Designing a minibinder against a Bifidobacteriaceae antitoxin domain

The binder covers two helical stretches of the target and the loop joining them, a surface where acidic side chains surround a hydrophobic patch. The target is the antitoxin component domain protein of a Bifidobacteriaceae toxin-antitoxin system.

Target sequence: MSKSNKTNDMVHVAAIRKYLRTAEKFITNVNFDEFTQDEEKQYAVAHAIEQAGENVKKLSTSFRKNVNNVEWREIAGMRDCIVHNYEGIDLEILYFSVKQDSKKVIEILTEYIDKNKEFYNDDLVDFTRVNKPID

Starting binder, a 93-residue minibinder: RKLFYRIVSYFLRSATRRYEEAGADEGDIALLKSLKEYFQDAGNSPDDVDDDDARRAAEELVRFLRKNKDSSGQRGSYEAMIRFIEDFLDELN

Computed backbone of the complex, before any changes:
């Protein structure tokens, strides 16, 4: 259980960190008013956050208990508060959660990856694999 | 608890803006602003937050959301936020 979970968890950890870094990059010199006027960035950031949240949901219970300095339940619940098909995107939650809260999660996940590199495989977990169409 | 308070404050910024732009009831706008400020302060200093105060503020927000979800045009968003807050309230108990 623990070795299989750690290998699977690392896939999701790497994906979460990559998607959060992508979201941060899209809004790095973008204030909120600019963000509200840029529909392309809104969808790109929303997609990144949705993918990060999907990977959070696939993390094992053991991982979440071991890495308990991240508020995993709040991250999963936040994703559900952002996107609603008939109501659009809550841009305040989307923008400010990335701008103000994502860096700490990225730092914690980076420390985890650095301490658990035996489960990390650059070839299997790179962003190119995550971006490929499902064949 | 810090992320919970901050997410709720971001939601309240959105709700306040929508209510102001719609010219909504001044009492509703004042309530949303008061709750926004409370959760902003809570997010900035989470270790200083009294659990009874947080419970009361969270419960007041849930009551507002339940009362207004069908008329808001934001029913899905309000239902998701209600669930989000109710999970927090369960942790306080």
């Amino acid at each position: 259980m623990s070795k299989s979970n750690k290998t699977n968890d690392m896939v999701h950890v790497a994906a979460i960190r990559k998607y959060l870094r992508t979201a941060e990059k899209f809004i790095t010199n973008v204030n909120f008013d600019e963000f509200t006027q840029d529909e392309e960035k809104q969808y790109a950031v929303a997609h990144a956050i949705e993918q990060a949240g999907e990977n959070v949901k696939k993390l094992s219970t053991s991982f979440r208990k071991n890495v308990n300095n991240v508020e995993w339940r709040e991250i999963a619940g936040m994703r559900d508060c952002i996107v609603h098909n008939y109501e659009g995107i809550d841009l305040e939650i989307l923008y400010f959660s990335v701008k103000q809260d994502s860096k700490k999660v990225i730092e914690i996940l980076t420390e985890y990856i650095d301490k658990n590199k035996e489960f990390y495989n650059d070839d299997l977990v790179d962003f190119t694999r995550v971006n490929k169409p499902i064949d | 608890r810090k992320l919970f308070y901050r997410i709720v404050s971001y939601f309240l910024r959105s709700a306040t803006r929508r209510y102001e732009e719609a010219g909504a009831d001044e009492g509703d706008i004042a309530l949303l602003k008061s709750l926004k400020e409370y959760f902003q302060d809570a997010g900035n200093s989470p270790d200083d937050v009294d659990d009874d105060d947080a419970r009361r503020a969270a419960e007041e927000l849930v009551r507002f959301l339940r009362k207004n979800k069908d008329s808001s045009g934001q029913r899905g968003s309000y239902e998701a936020m209600i669930r989000f807050i109710e999970d927090f309230l369960d942790e306080l108990n």

Binder helix 1 lies across target M78, I93 and F96, with arginines reaching target E92 and D101. Binder helix 4 runs from the target's loop at E87, past C81, to R73. All structures and outcomes here are model predictions, untested by experiment. Every edit is made in the binder, and each design is compared with the incumbent, the best design so far.

Is the design with L to H at position 61 and Q to H at position 74 a stronger binder than the start?

Result: No, it is predicted to be weaker. Position 61, in helix 3, makes no lasting target contact either way. The loop histidine at 74 rests more fully on target E87, while binder I7 loses target E74. These small shifts leave the cause unclear.

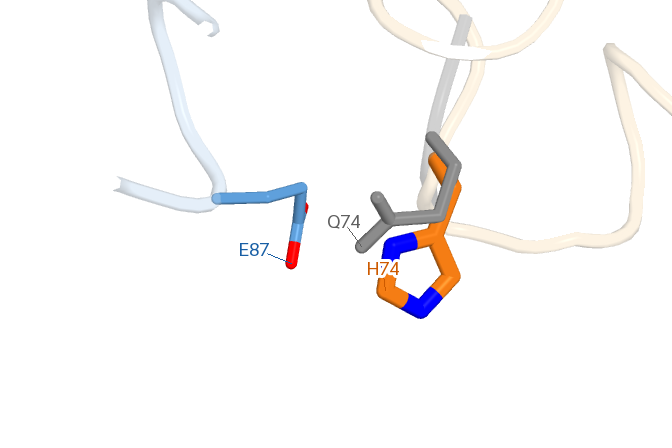
Q to H at position 74 beside target E87, with the old side chain gray, the new one orange and target residues blue. Dashes in these pictures mark polar contacts in a single prediction; the description keeps to bonds found in a majority of the models.

Do G to D at position 76, A to L at position 80 and E to Y at position 91 tend to improve or spoil binding?

Result: They tend to spoil it, in the model. All lie in helix 4. The aspartate sits near target E87, where like charges may repel. The leucine still meets target C81, but the tyrosine gives up a salt bridge to target R73.

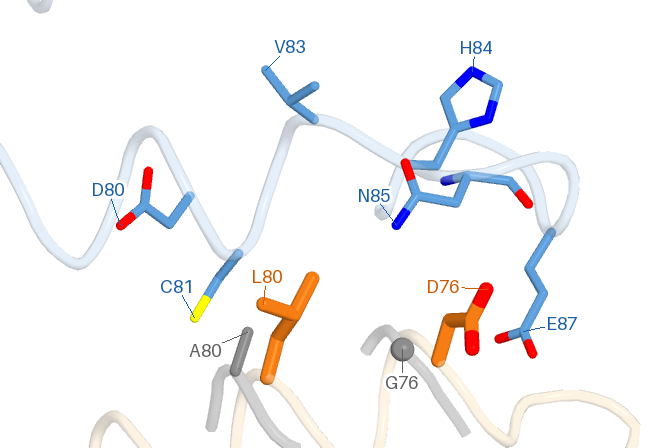
G to D at position 76 and A to L at position 80, near target C81, N85 and E87.

Would ordering Y to V at position 10 with R to N at position 17 give a better binder?

Result: No, a much worse one is predicted, with no reliable placement on the target. In the incumbent, binder Y10 covers target I93, F96 and S97 and hydrogen bonds to Q100 and D101, while binder R17 pairs with target E92. The shorter replacements probably cannot supply these helix 1 anchors.

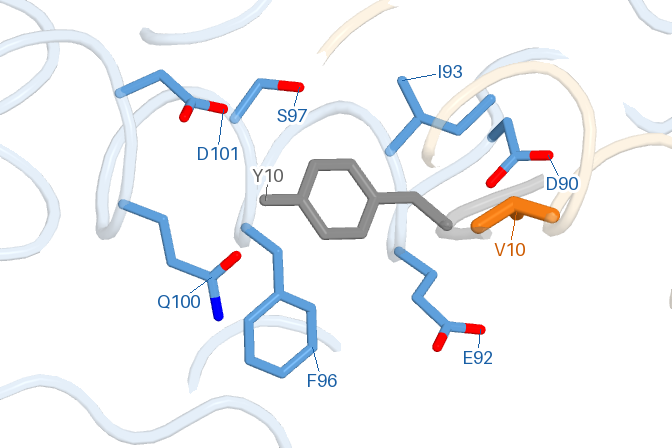
Y to V at position 10, with target I93, F96, S97, Q100 and D101.

How do F to G at position 11 and S to K at position 77 change affinity?

Result: They probably raise it, and this design becomes the incumbent. The lysine gives up the serine's contact with target H84 but hydrogen bonds to the backbone of target E87 and G88, and its charge plausibly suits this acidic loop. The glycine only grazes target I93, where phenylalanine packed, and nearby binder S14 gains a hydrogen bond to target D90. Either edit could be responsible.

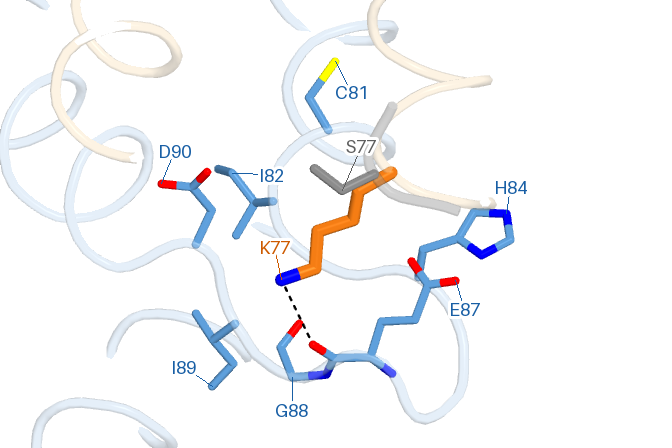
S to K at position 77, with target H84, E87, G88 and D90.

Is R to V at position 13 with F to H at position 84 an improvement or a regression?

Result: A predicted regression. The valine in helix 1 keeps target E92 but loses F96. Binder F84, in helix 4, lies against target E74, G77 and C81; the smaller, more polar histidine loses C81. Thinner packing at either site may be the cost.

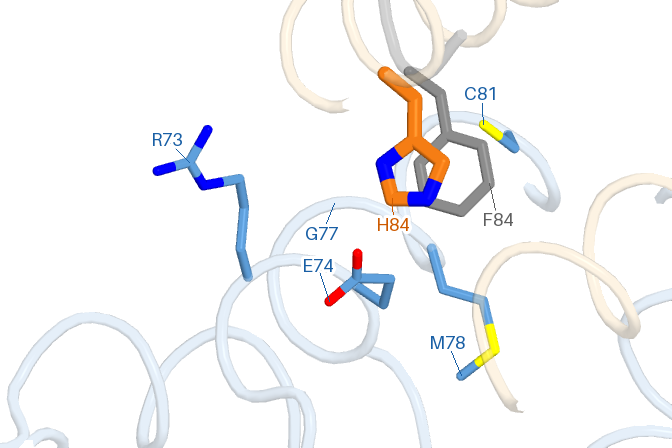
F to H at position 84, with target E74, G77 and C81.

After R to Q at position 13 and L to H at position 61, how well does the binder bind?

Result: Probably better than before, so both edits carry forward. The glutamine keeps target E92 and loses F96, position 61 stays off the interface, and binder K77 picks up target H84. The contacts offer no clear explanation.

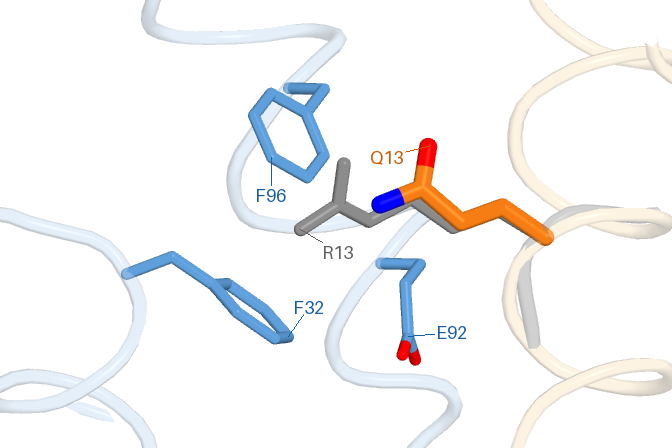
R to Q at position 13, with target E92 and F96.

Is the design with T to I at position 16 and Q to H at position 74 stronger than the incumbent?

Result: No, it is predicted to be equivalent, and the incumbent stays. Position 16, in helix 1, has no stable target contact, and either residue at 74 merely brushes target E87.

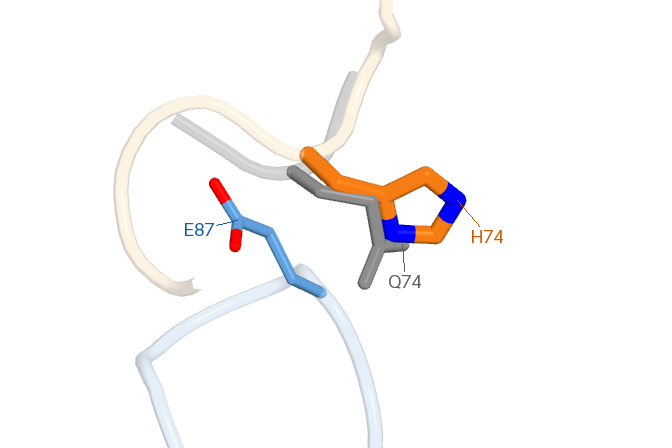
Q to H at position 74, beside target E87.

Do I to W at position 7, Q to R at position 13 and R to N at position 83 tend to improve or spoil binding?

Result: The prediction is that they spoil it. Where isoleucine touches target M78, tryptophan also reaches E74, I75, S97 and D101. The arginine forms a salt bridge to target E92, and the asparagine drops a faint contact with target D80. However, binder S14 loses its hydrogen bonds to target D90 and E92, so the added bulk may unsettle helix 1.

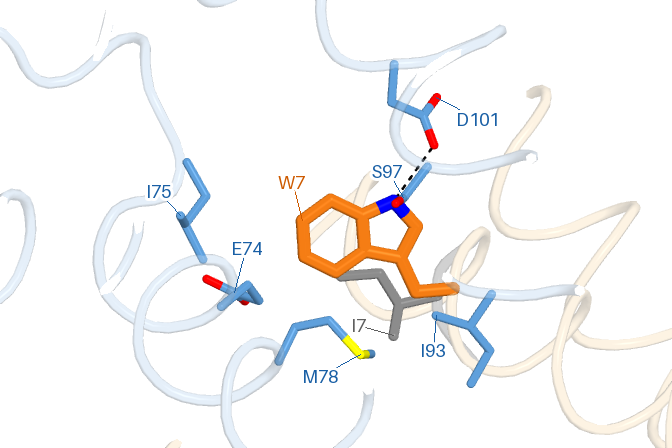
I to W at position 7, with target E74, I75, M78, S97 and D101.

Would ordering K to V at position 2, A to V at position 80 and F to H at position 84 give a better binder?

Result: No, a far worse one, by prediction. Position 2 keeps its backbone hydrogen bond to target E71, position 80 still meets target D80 and C81, and the histidine adds a hydrogen bond to target E74. Binder K77 loses target C81, but that hardly explains so large a drop.

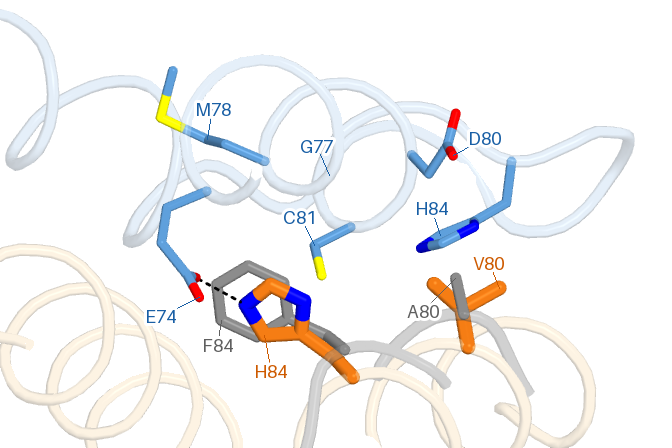
A to V at position 80 and F to H at position 84, with target E74, G77, D80 and C81.

How do T to I at position 16 and G to R at position 76 change affinity?

Result: They probably leave it unchanged, and neither is kept. The arginine retains the backbone hydrogen bond to target E87 and adds packing on H84 and E87, while binder K77 loses target C81. Position 16 remains out of contact.

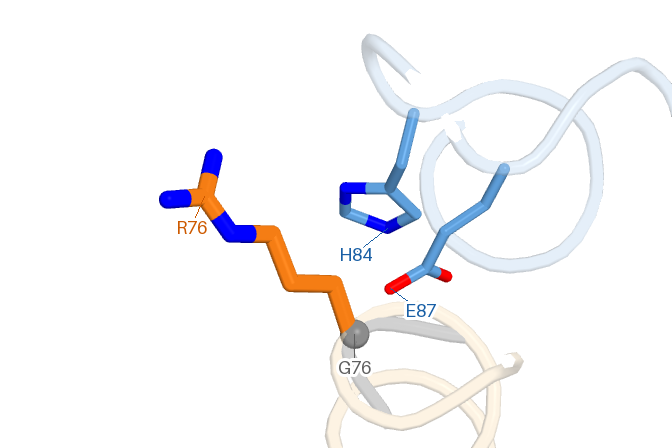
G to R at position 76, with target H84 and E87.

Is A to L at position 80 with F to Y at position 84 an improvement or a regression?

Result: A large predicted regression. The tyrosine keeps the ring's contacts and hydrogen bonds to the backbone of target E74. Yet the leucine only skims target D80 and C81, where alanine sat snugly, and binder K77 loses target C81. Larger side chains may hold helix 4 away.

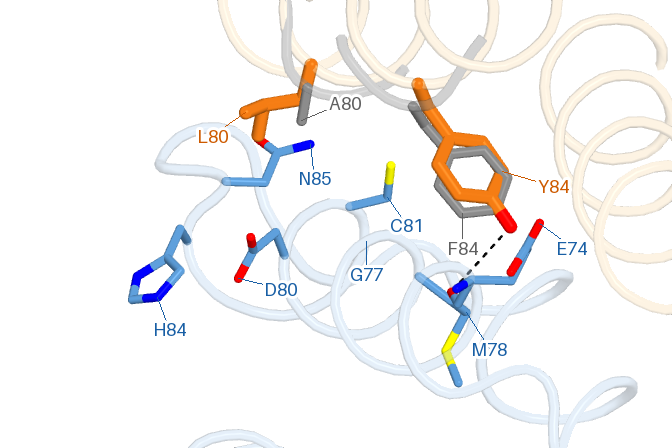
A to L at position 80 and F to Y at position 84, with target E74, G77, D80 and C81.

After F to M at position 84 and D to M at position 87, how well does the binder bind?

Result: Probably less well than before. Methionine at 87 gains packing on target R73, but methionine at 84 keeps only target G77, losing E74 and C81. A flexible chain seems a poor substitute for the flat ring.

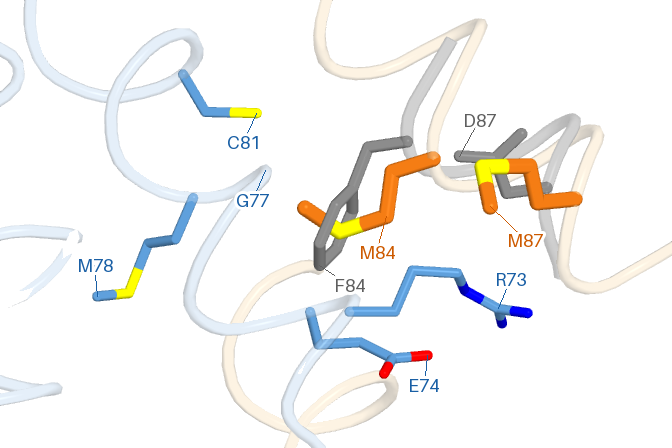
F to M at position 84 and D to M at position 87, with target R73, E74, G77 and C81.

Is the design with G to F at position 11 and Q to R at position 13 stronger than the incumbent?

Result: No, it is predicted to be much weaker. Both starting residues return and regain their packing, on target I93 and F96 respectively, while binder K77 loses target C81. The contacts do not account for the size of the loss, though the result supports keeping the two earlier edits together.

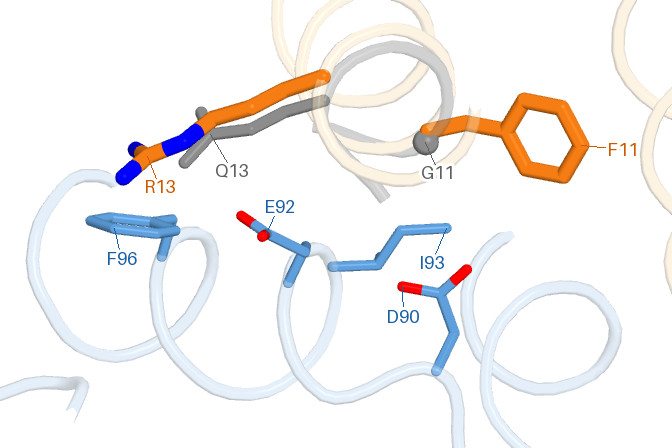
G to F at position 11 and Q to R at position 13, with target E92, I93 and F96.

Do F to Y at position 4, R to Q at position 6 and Q to F at position 13 tend to improve or spoil binding?

Result: They are predicted to spoil it badly, leaving no dependable bound arrangement. In the incumbent, binder F4 rests on target E74, binder Q13 on target E92, and binder R6 bonds to target Q100 and D101. Losing the salt bridge to D101 is one plausible cause.

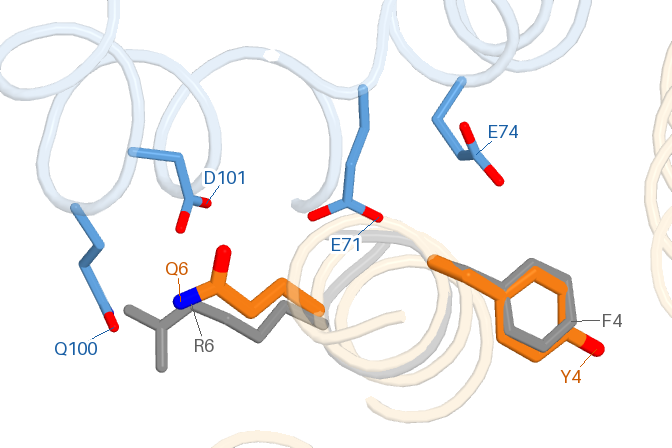
F to Y at position 4 and R to Q at position 6, laid onto the incumbent's pose beside target E71, E74, Q100 and D101.

Would ordering R to D at position 6 with F to W at position 84 give a better binder?

Result: No, a far worse one is expected, and the model cannot place it with confidence. Aspartate would put a negative charge beside target D101 in place of a salt bridge, and tryptophan may be too large for the site over target G77.

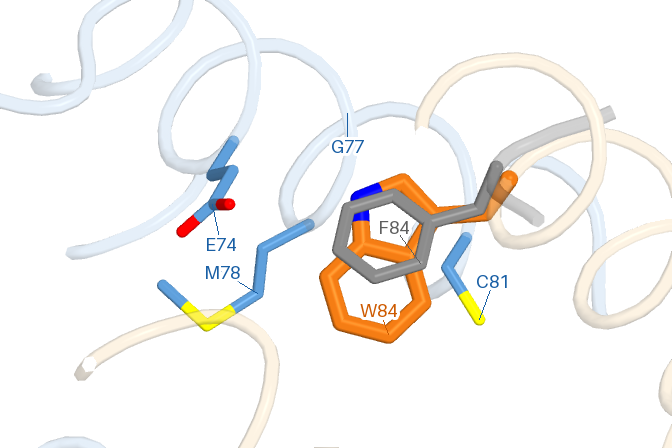
F to W at position 84, with target E74, G77, M78 and C81.

How do S to L at position 14 and R to W at position 18 change affinity?

Result: They probably lower it sharply, and no trustworthy complex emerges. In the incumbent's helix 1, S14 hydrogen bonds to target D90 and E92, and R18 grazes target D90. Bulky hydrophobic replacements likely suit this acidic edge poorly.

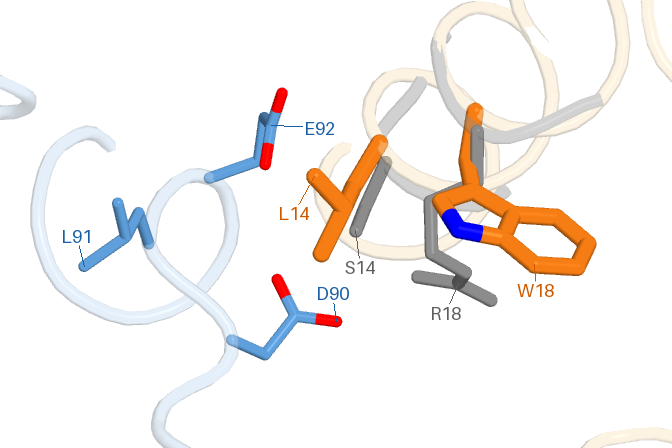
S to L at position 14 and R to W at position 18, laid onto the incumbent's pose beside target D90 and E92.

Are Q to R at position 13, G to S at position 73 and K to R at position 77 an improvement or a regression?

Result: A predicted regression. Position 13 regains target F96, and loop position 73 still just brushes target E87. Arginine at 77 keeps the hydrogen bonds but trades packing on target C81, H84 and E87 for D90, perhaps a poorer fit. Every return to arginine at 13 has accompanied a loss, though always alongside other edits.

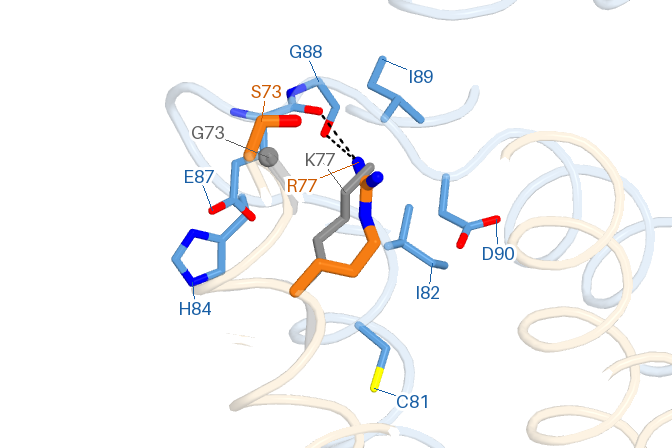
G to S at position 73 and K to R at position 77, with target C81, H84, E87 and D90.

After Q to H at position 74, G to R at position 76 and Y to D at position 78, how well does the binder bind?

Result: Probably better than before, and all three edits are kept. The arginine spreads over target H84, Y86 and E87, while the histidine only grazes E87. Binder K77 gains target D90 but loses C81 and G88. Position 78, in helix 4, has no persistent target contact. Since the other two edits each appeared in an equivalent design, the aspartate may help indirectly, or the combination may matter.

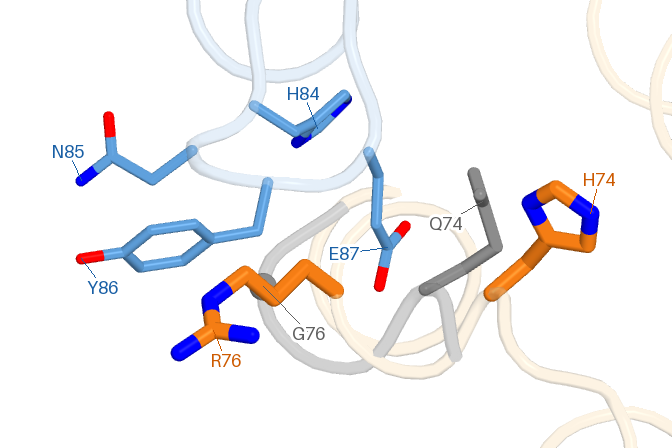
Q to H at position 74 and G to R at position 76, with target H84, Y86 and E87.

This design is the best overall, predicted to bind far better than the start and with a confidently modelled interface. It carries G11, Q13, H61, H74, R76, K77 and D78.

Final binder: RKLFYRIVSYGLQSATRRYEEAGADEGDIALLKSLKEYFQDAGNSPDDVDDDDARRAAEEHVRFLRKNKDSSGHRRKDEAMIRFIEDFLDELN

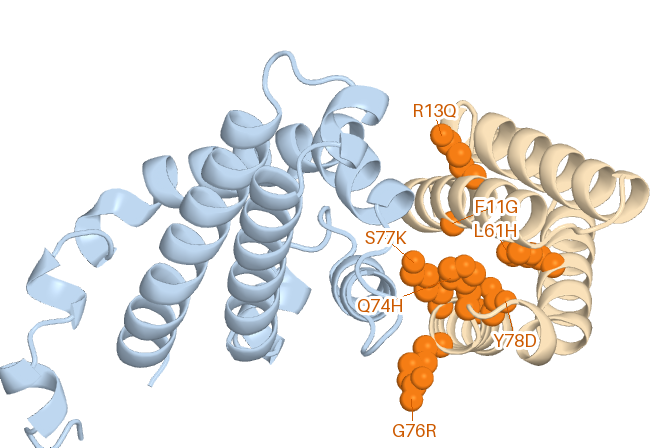
The final complex, with the target pale blue, the binder pale orange and side chains that differ from the start as orange spheres.

Edits always come in groups here, so preferences at single positions are inferences. On binder helix 1, the predictions favor tyrosine at 10 over target I93 and F96, isoleucine at 7 against target M78, arginines at 6 and 17 for target D101 and E92, and a small polar serine at 14 near target D90. They also favor glycine at 11 together with glutamine at 13.

On binder helix 4, they favor lysine at 77 and arginine at 76 along the target's E87 loop, the latter in company with H74 and D78. They prefer a small alanine at 80 against target C81, phenylalanine at 84 over target G77, and glutamate at 91 facing target R73. They disfavor acidic residues beside the target's acids, added bulk at 7, 14 or 80, and every replacement tried for binder F84. Extra contacts alone do not reliably improve predicted binding.